Q: The target is chorismate mutase from Hyphomicrobiales, an enzyme of aromatic amino acid biosynthesis. Its site spans helices and loops, and the binder is an antibody Fv, numbered sequentially along each chain.

Target: MSGRASDEFPLAPLRVEIDAVDAEIVGLLARRLGIVERVIAIKQEHGLPALLPDRVEEVVAHVREKASQGGVPPDLAETLWRAMIDWTIAYEERRLPEPRS

Starting design: VH: DVKLVESGGGLVKLGGSLKLSCAASGFSLRFHSMSWVRQTPEKRLELVAVIKKIGGSKYYPDTVKGRFTISRDNAQNTLYLQMSSLKSEDTALYYCARYPSSYIKLMDYWGQGTTLTVSS VL: DVVMTQTPLSLPVSLGDQASISCRSSQSLVDSYGVTHLHWYLQKPGQSPKLLIYKVRYLYSGVPDRFSGSGSGTDFTLKISRVEAEDLGVYFCSQSLSELITFGGGTKLEIK

In silico complex, binder last:
Amino acid sequence: MSGRASDEFPLAPLRVEIDAVDAEIVGLLARRLGIVERVIAIKQEHGLPALLPDRVEEVVAHVREKASQGGVPPDLAETLWRAMIDWTIAYEERRLPEPRS
Amino acid sequence: DVKLVESGGGLVKLGGSLKLSCAASGFSLRFHSMSWVRQTPEKRLELVAVIKKIGGSKYYPDTVKGRFTISRDNAQNTLYLQMSSLKSEDTALYYCARYPSSYIKLMDYWGQGTTLTVSS
Amino acid sequence: DVVMTQTPLSLPVSLGDQASISCRSSQSLVDSYGVTHLHWYLQKPGQSPKLLIYKVRYLYSGVPDRFSGSGSGTDFTLKISRVEAEDLGVYFCSQSLSELITFGGGTKLEIK
Repeated sequence: MSGRASDEFPLAPLRVEIDAVDAEIVGLLARRLGIVERVIAIKQEHGLPALLPDRVEEVVAHVREKASQGGVPPDLAETLWRAMIDWTIAYEERRLPEPRS
Repeated sequence: DVKLVESGGGLVKLGGSLKLSCAASGFSLRFHSMSWVRQTPEKRLELVAVIKKIGGSKYYPDTVKGRFTISRDNAQNTLYLQMSSLKSEDTALYYCARYPSSYIKLMDYWGQGTTLTVSS
Repeated sequence: DVVMTQTPLSLPVSLGDQASISCRSSQSLVDSYGVTHLHWYLQKPGQSPKLLIYKVRYLYSGVPDRFSGSGSGTDFTLKISRVEAEDLGVYFCSQSLSELITFGGGTKLEIK
């Protein structure tokens, strides 16, 4: 390992490209969170819970299909979306007051 | 279609050991927390083991801790329950069950069950 | 451990009757987010348990709207507005406040 100059390191241009893609991904996550806020408002209005098990599986099936079509391993998409969905359910629960019984 | 099929039950003497299997189809086991729940002859339901999807953290009630081990083989899509030092109170119908979410811990799919009988 | 106590143990009914099943927990089932972790399962004769109601009041997919759940804290009720033959079986309440889920002793809904 002899690469001492950072400007000449062969991975630096690829790291710049990945960083740019990661910024775009975060931007899309922000848009998605904005949509989640609107979903919360509708769930509050109609007395719906954050967790809808059939919808979770529907979302996962959809992203697996899109991943396959786009040349992305479906298991990668499922891994990422299930982590995000789990976080989102907890986020929604904090904002969805329980109805009075 | 989600399906869970338990196997490996049978008749075992006190102090013996047995390994149960749960074959999953219609979903990938590695993406779900899973549990074993037993139903005693008195029809009571008791959780005996949980394995979390991420990190594989395992939880056991005191009644079986140290005697039972939950595990899974994601490549075979199969969940296991290794039981040792079996007692008469371990006689039960053993189900595996799937969780739809990590936060709201409920069991949306259950298998048909496999019976363990512990005899003196 | 969180102890779940169901009453009655047996509930004989005629078809078309209203049925009411009580479940009481030894401690509050409300977590730090204000979410109540109380669920109901139905085990029909010869079958495994199936999820019926989650988070006190929400019907699982495919569960008819004659089922309802209510309650708060430690005291919960499942009601069936008009019992049908397919509703017969054993009803279990369950808490999942922690990873160590516990179940009530069951209520058998049966024809008198």

How are changes judged?

A: All structures and outcomes here come from computation, not experiment.

Q: The first candidate is VH S102P, at a CDR-H3 serine that hydrogen-bonds to target D86. Would you keep it or drop it?

A: Drop it; predicted binding suffers. No reliable pose emerges, but proline lacks the hydroxyl and may distort the loop.

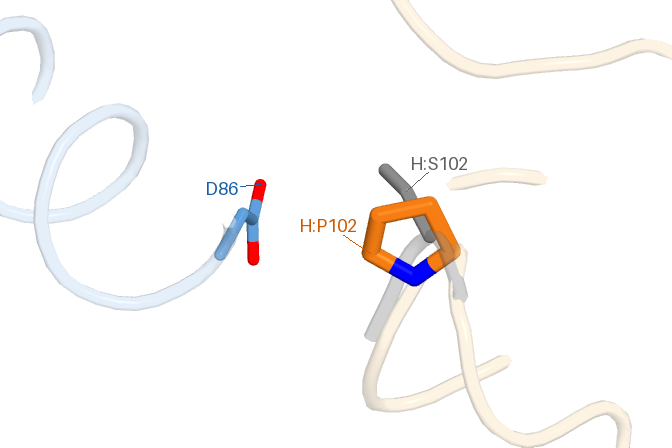
VH S102P near target D86, with the old side chain gray, the new one orange and the target blue. These views use one predicted model apiece and draw its polar contacts as dashes; some don't hold up in repeat predictions, and the text doesn't count them.

Q: Framework residue VL Y54 lies against target P49, L51 and P53 and hydrogen-bonds to L51's backbone. What happens to affinity with Y54D?

A: Predicted affinity falls, and the pose is uncertain. A short, charged aspartate probably suits this nonpolar patch poorly.

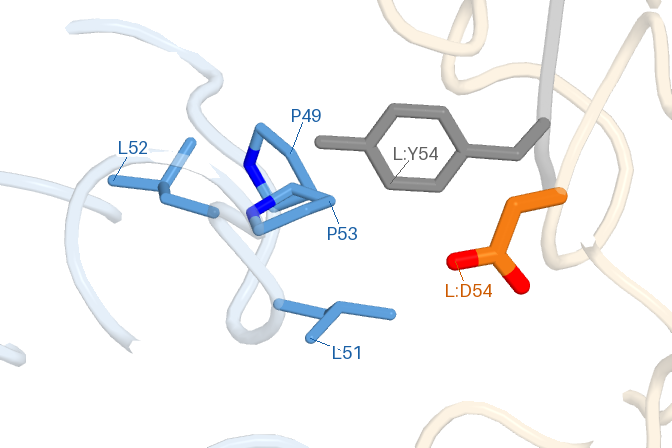
VL Y54D with target P49, L51, L52 and P53.

Q: VH S33 has no stable target contact, while VH I104 touches target L51. Does S33V with I104T weaken or strengthen binding?

A: It strengthens predicted binding, and this becomes the working design. V33 makes no lasting contact, and T104 still meets L51. VH P100 reaches target P53, and VH Y103 gains target I89 and a hydrogen bond to E93, while VH H32 and S101 lose contacts. The loops may resettle, but neither change can be credited alone.

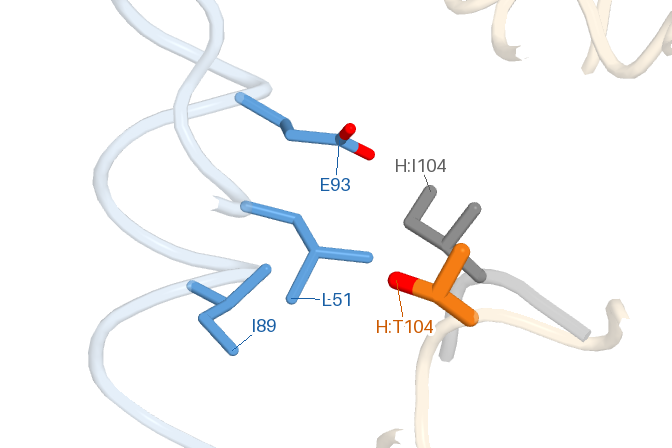
VH I104T with target L51, I89 and E93.

Q: Would you keep VH Y103V and T104I with VL D31N and V35N? Y103 touches target I89 and A90 and hydrogen-bonds to E93. T104 touches target L51, V35 touches E93, and D31 has no regular partner.

A: Keep them in the working design; modelled binding improves. V103 fits against target D86, I89 and A90, the restored I104 spans L51 and E93, and N35 adds a hydrogen bond to E93's backbone. N31 stays unengaged. Compact packing and the new bond may both help.

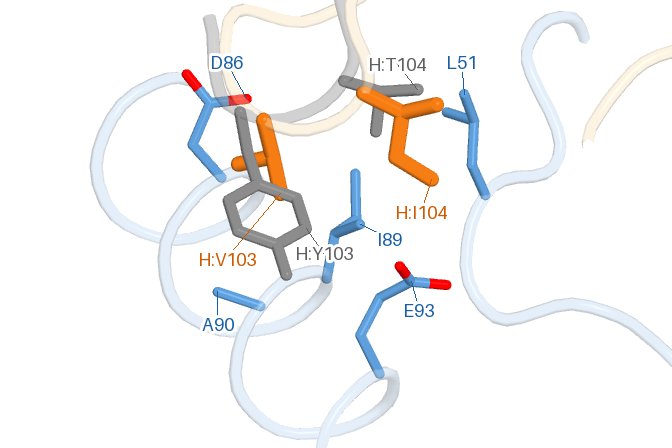
VH Y103V and T104I with target L51, D86, I89, A90 and E93.

Q: VH H32, in CDR-H1, only grazes target E57 and R82. What does H32F do to affinity?

A: Computed affinity holds steady, so H32 stays. The new ring rests on R82, but VH F31 loses target D75, perhaps cancelling the gain.

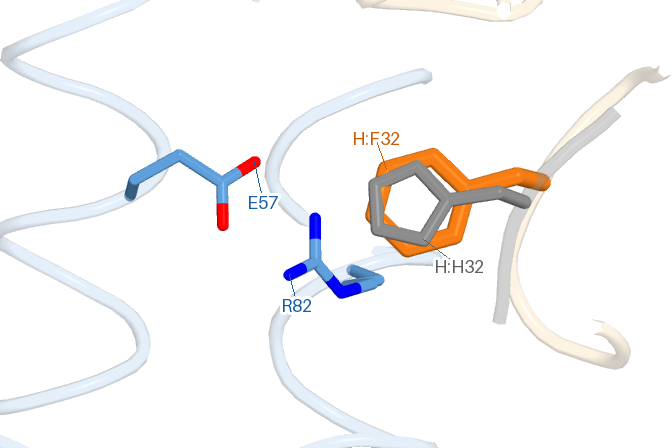
VH H32F with target E57 and R82.

Q: Do VH H32E and S102I with VL H37V and K55R weaken or strengthen binding? H32 grazes target E57 and R82, and S102 bonds to D86. H37 brushes target E93, with which K55 forms a salt bridge.

A: They greatly weaken predicted binding, leaving no dependable pose. Losing the serine's bond or disturbing the salt bridge could contribute.

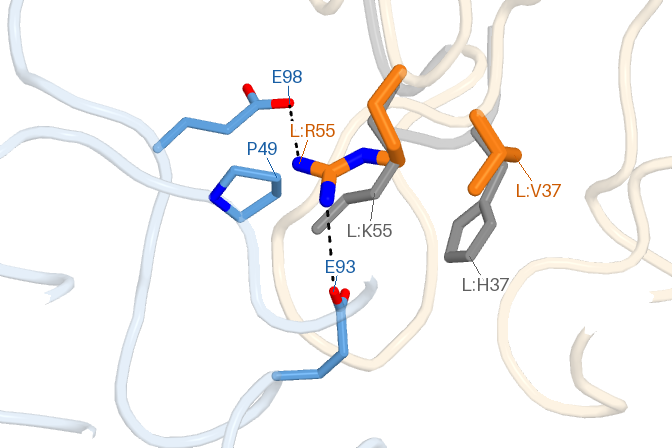
VL K55R and H37V with target P49, E93 and E98.

Q: VL Y33 leans on target R94, and VL Y58 on target L48 and P49. Keep or drop Y33H with Y58G?

A: Drop it; expected binding suffers badly. H33 still meets R94, and VH I104 picks up target I89, but G58 loses its hold. Removing a ring from the target's nonpolar loop is the likelier cause, though it is not isolated.

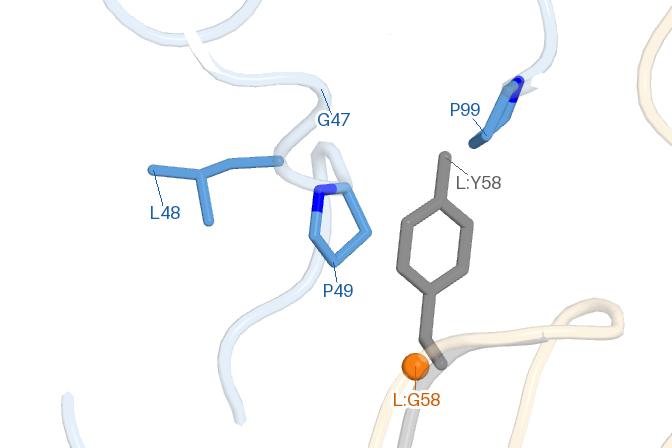
VL Y58G with target G47, L48, P49 and P99.

Q: VL Y60, in CDR-L2, sits against target P53. What happens to affinity with Y60F?

A: Predicted affinity is about the same, and Y60 stays. Phenylalanine also covers P53, suggesting that the hydroxyl adds little.

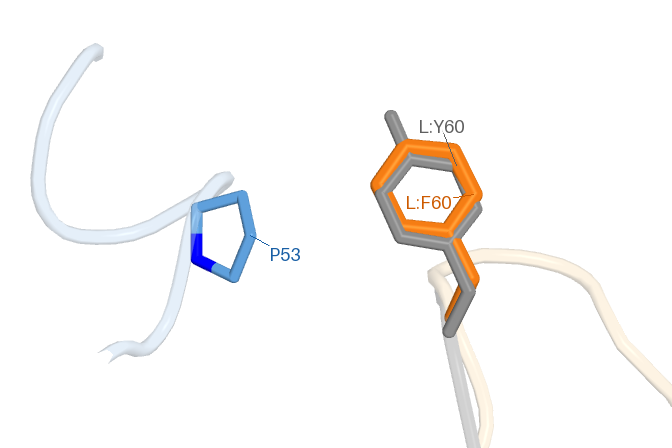
VL Y60F with target P53.

Q: VL H37, in CDR-L1, hardly reaches target E93. Does H37Y weaken or strengthen binding?

A: It strengthens modelled binding and joins the working design. Y37 presses against E93 and hydrogen-bonds to it, probably because the longer side chain brings a donor within range.

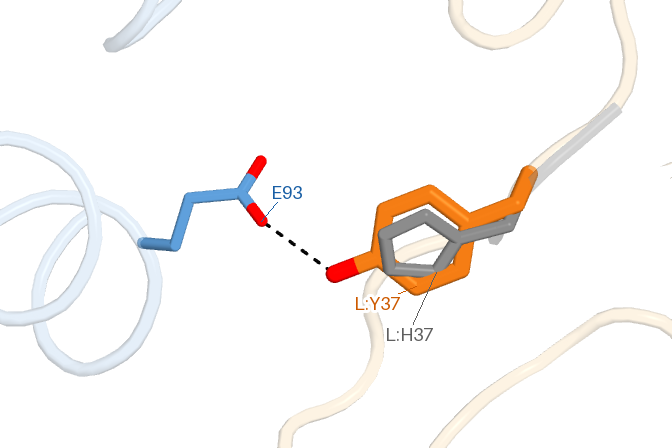
VL H37Y with target E93.

Q: VL Y54 now touches target P49 and still bonds to L51's backbone. Would you keep Y54D in this background?

A: Drop it; predicted binding suffers severely. The aspartate only skims P49 and L51. VH F31 and VL N35 and T36 also lose contacts, so the tyrosine may steady the wider interface.

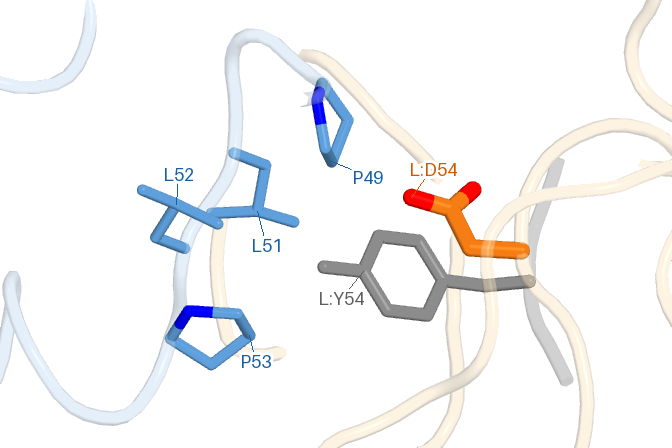
VL Y54D with target P49, L51, L52 and P53.

Q: How does affinity respond to VL Y33K, N35D, T36A and S61R together? Y33 touches target R94, while the others hydrogen-bond to target E93, E98 and D54, respectively.

A: Computed affinity falls sharply. K33 retains R94, and R61 forms a salt bridge with D54. However, A36 scarcely meets E98, and D35, despite a backbone bond to E98, puts negative charge beside E93 and E98. VH S101 and I104 also lose packing. Repulsion and lost bonds plausibly outweigh the new bridge.

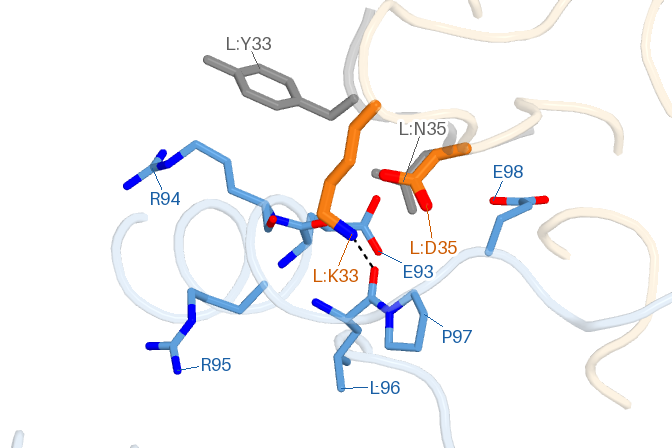
VL N35D and Y33K with target E93, R94 and E98.

Q: Does VH R98E with VL Y33F, T36H and R57F weaken or strengthen binding? On the target, R98 brushes E57, Y33 touches R94, T36 bonds to E98, and R57 rests on P99 and bonds to its backbone.

A: It weakens predicted binding greatly. Without a trustworthy pose the cause is unclear, though the new rings may disrupt bonding to the target's tail.

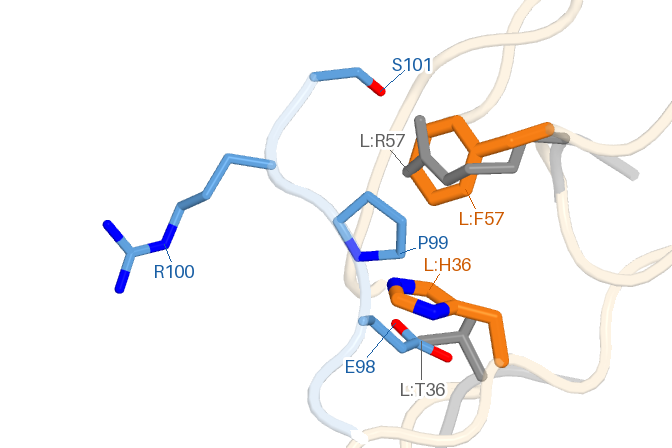
VL R57F and T36H, laid onto the earlier design's pose, with target E98, P99, R100 and S101.

Q: VH G56 has no consistent contact, and VH P100 touches target P53. Keep or drop the candidate with G56N and P100L?

A: Drop it; modelled binding suffers. N56 stays unengaged, and L100 retains P53. VL Y54 gains packing with target L51, but VH S101 loses a hydrogen bond to target D86. Proline may hold CDR-H3 in a useful shape.

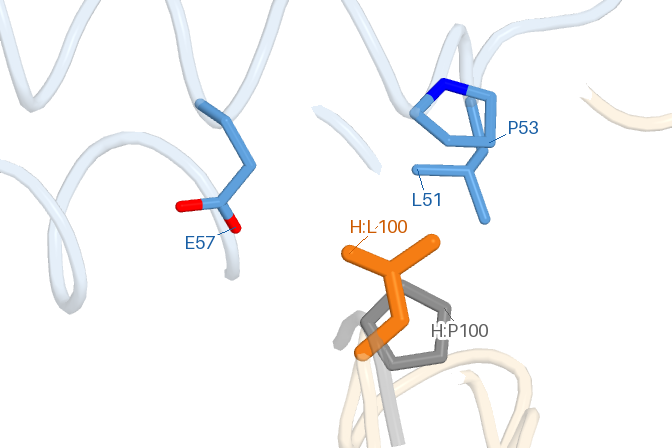
VH P100L with target L51, P53 and E57.

Q: What happens to affinity with VH V103R plus VL Y33D, N35V and Y60F? V103 covers target D86, I89 and A90, while the VL residues engage target R94, E93 and P53, respectively.

A: Expected affinity falls steeply. R103 loses I89, V35 loses E93, and D33 gives up R94 and sits near the similarly charged E93. F60 keeps P53. VH S102's bond to D86 also goes, along with some neighbouring packing. Repulsion and a poorer CDR-H3 fit probably combine.

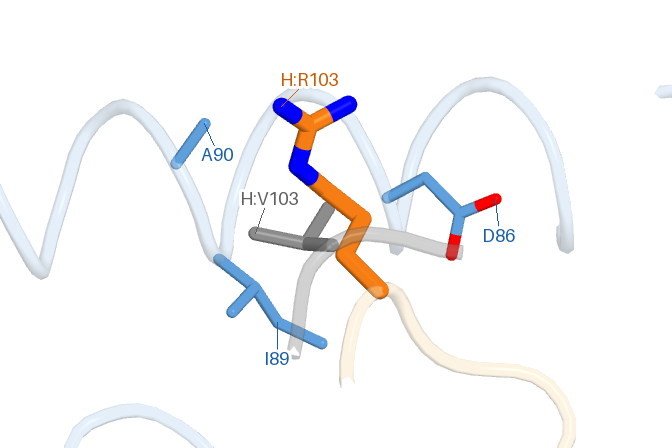
VH V103R with target D86, I89 and A90.

Q: VH R30 lightly touches target D75 and T79, and VH P100 meets target P53. Does R30M with P100L weaken or strengthen binding?

A: It weakens predicted binding. M30 finds no steady partner, and L100 keeps P53. Again VL Y54 gains target L51 while VH S101 loses its bond to target D86. The repetition points to P100L, although it never appears alone.

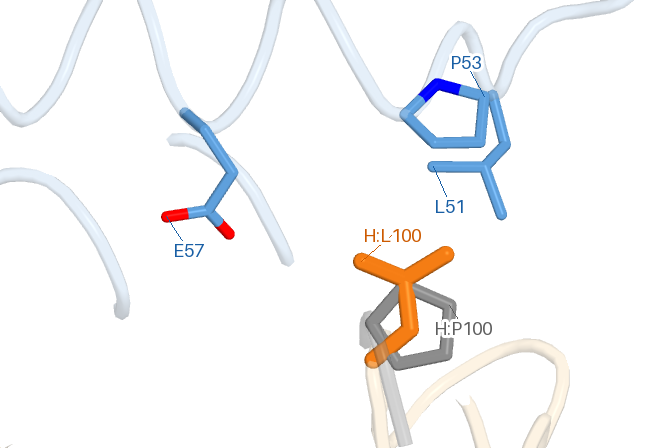
VH P100L with target L51, P53 and E57.

Q: Which design comes out best overall?

A: The one carrying VH S33V and Y103V with VL D31N, V35N and H37Y. Its predicted binding is far better than the starting design's, with moderate confidence in the interface.

Its sequence: VH: DVKLVESGGGLVKLGGSLKLSCAASGFSLRFHVMSWVRQTPEKRLELVAVIKKIGGSKYYPDTVKGRFTISRDNAQNTLYLQMSSLKSEDTALYYCARYPSSVIKLMDYWGQGTTLTVSS VL: DVVMTQTPLSLPVSLGDQASISCRSSQSLVNSYGNTYLHWYLQKPGQSPKLLIYKVRYLYSGVPDRFSGSGSGTDFTLKISRVEAEDLGVYFCSQSLSELITFGGGTKLEIK

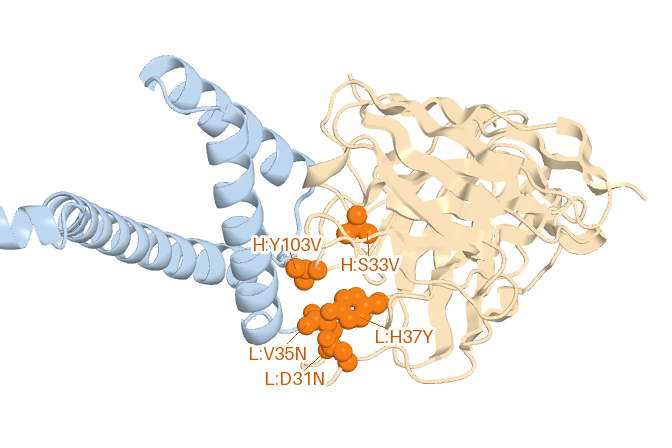
The whole final complex, with the target pale blue, the binder pale orange and side chains that differ from the start as orange spheres.

Q: What does this target want from a binder?

A: The predictions favor hydrogen-bond donors and a positive charge around target E93 and E98, supplied by VL N35, T36, Y37 and K55. They favor aromatic rings along the target's P49 to P53 stretch, at VL 54, 58 and 60, with phenylalanine serving about as well at 60. VL Y33 and R57 hold target R94 and P99.

In VH, they favor nonpolar V103 and I104 against target I89, A90 and L51, with proline at 100. The small polar S101 and S102 and positively charged K53 engage target D86, and F31's ring lies along the helix from target D75 to R82.

They disfavor aspartate at VL 54 and proline at VH 102. On the less direct evidence of combined changes, they also disfavor acids at VL 33 or 35, glycine at VL 58, leucine at VH 100 and arginine at VH 103.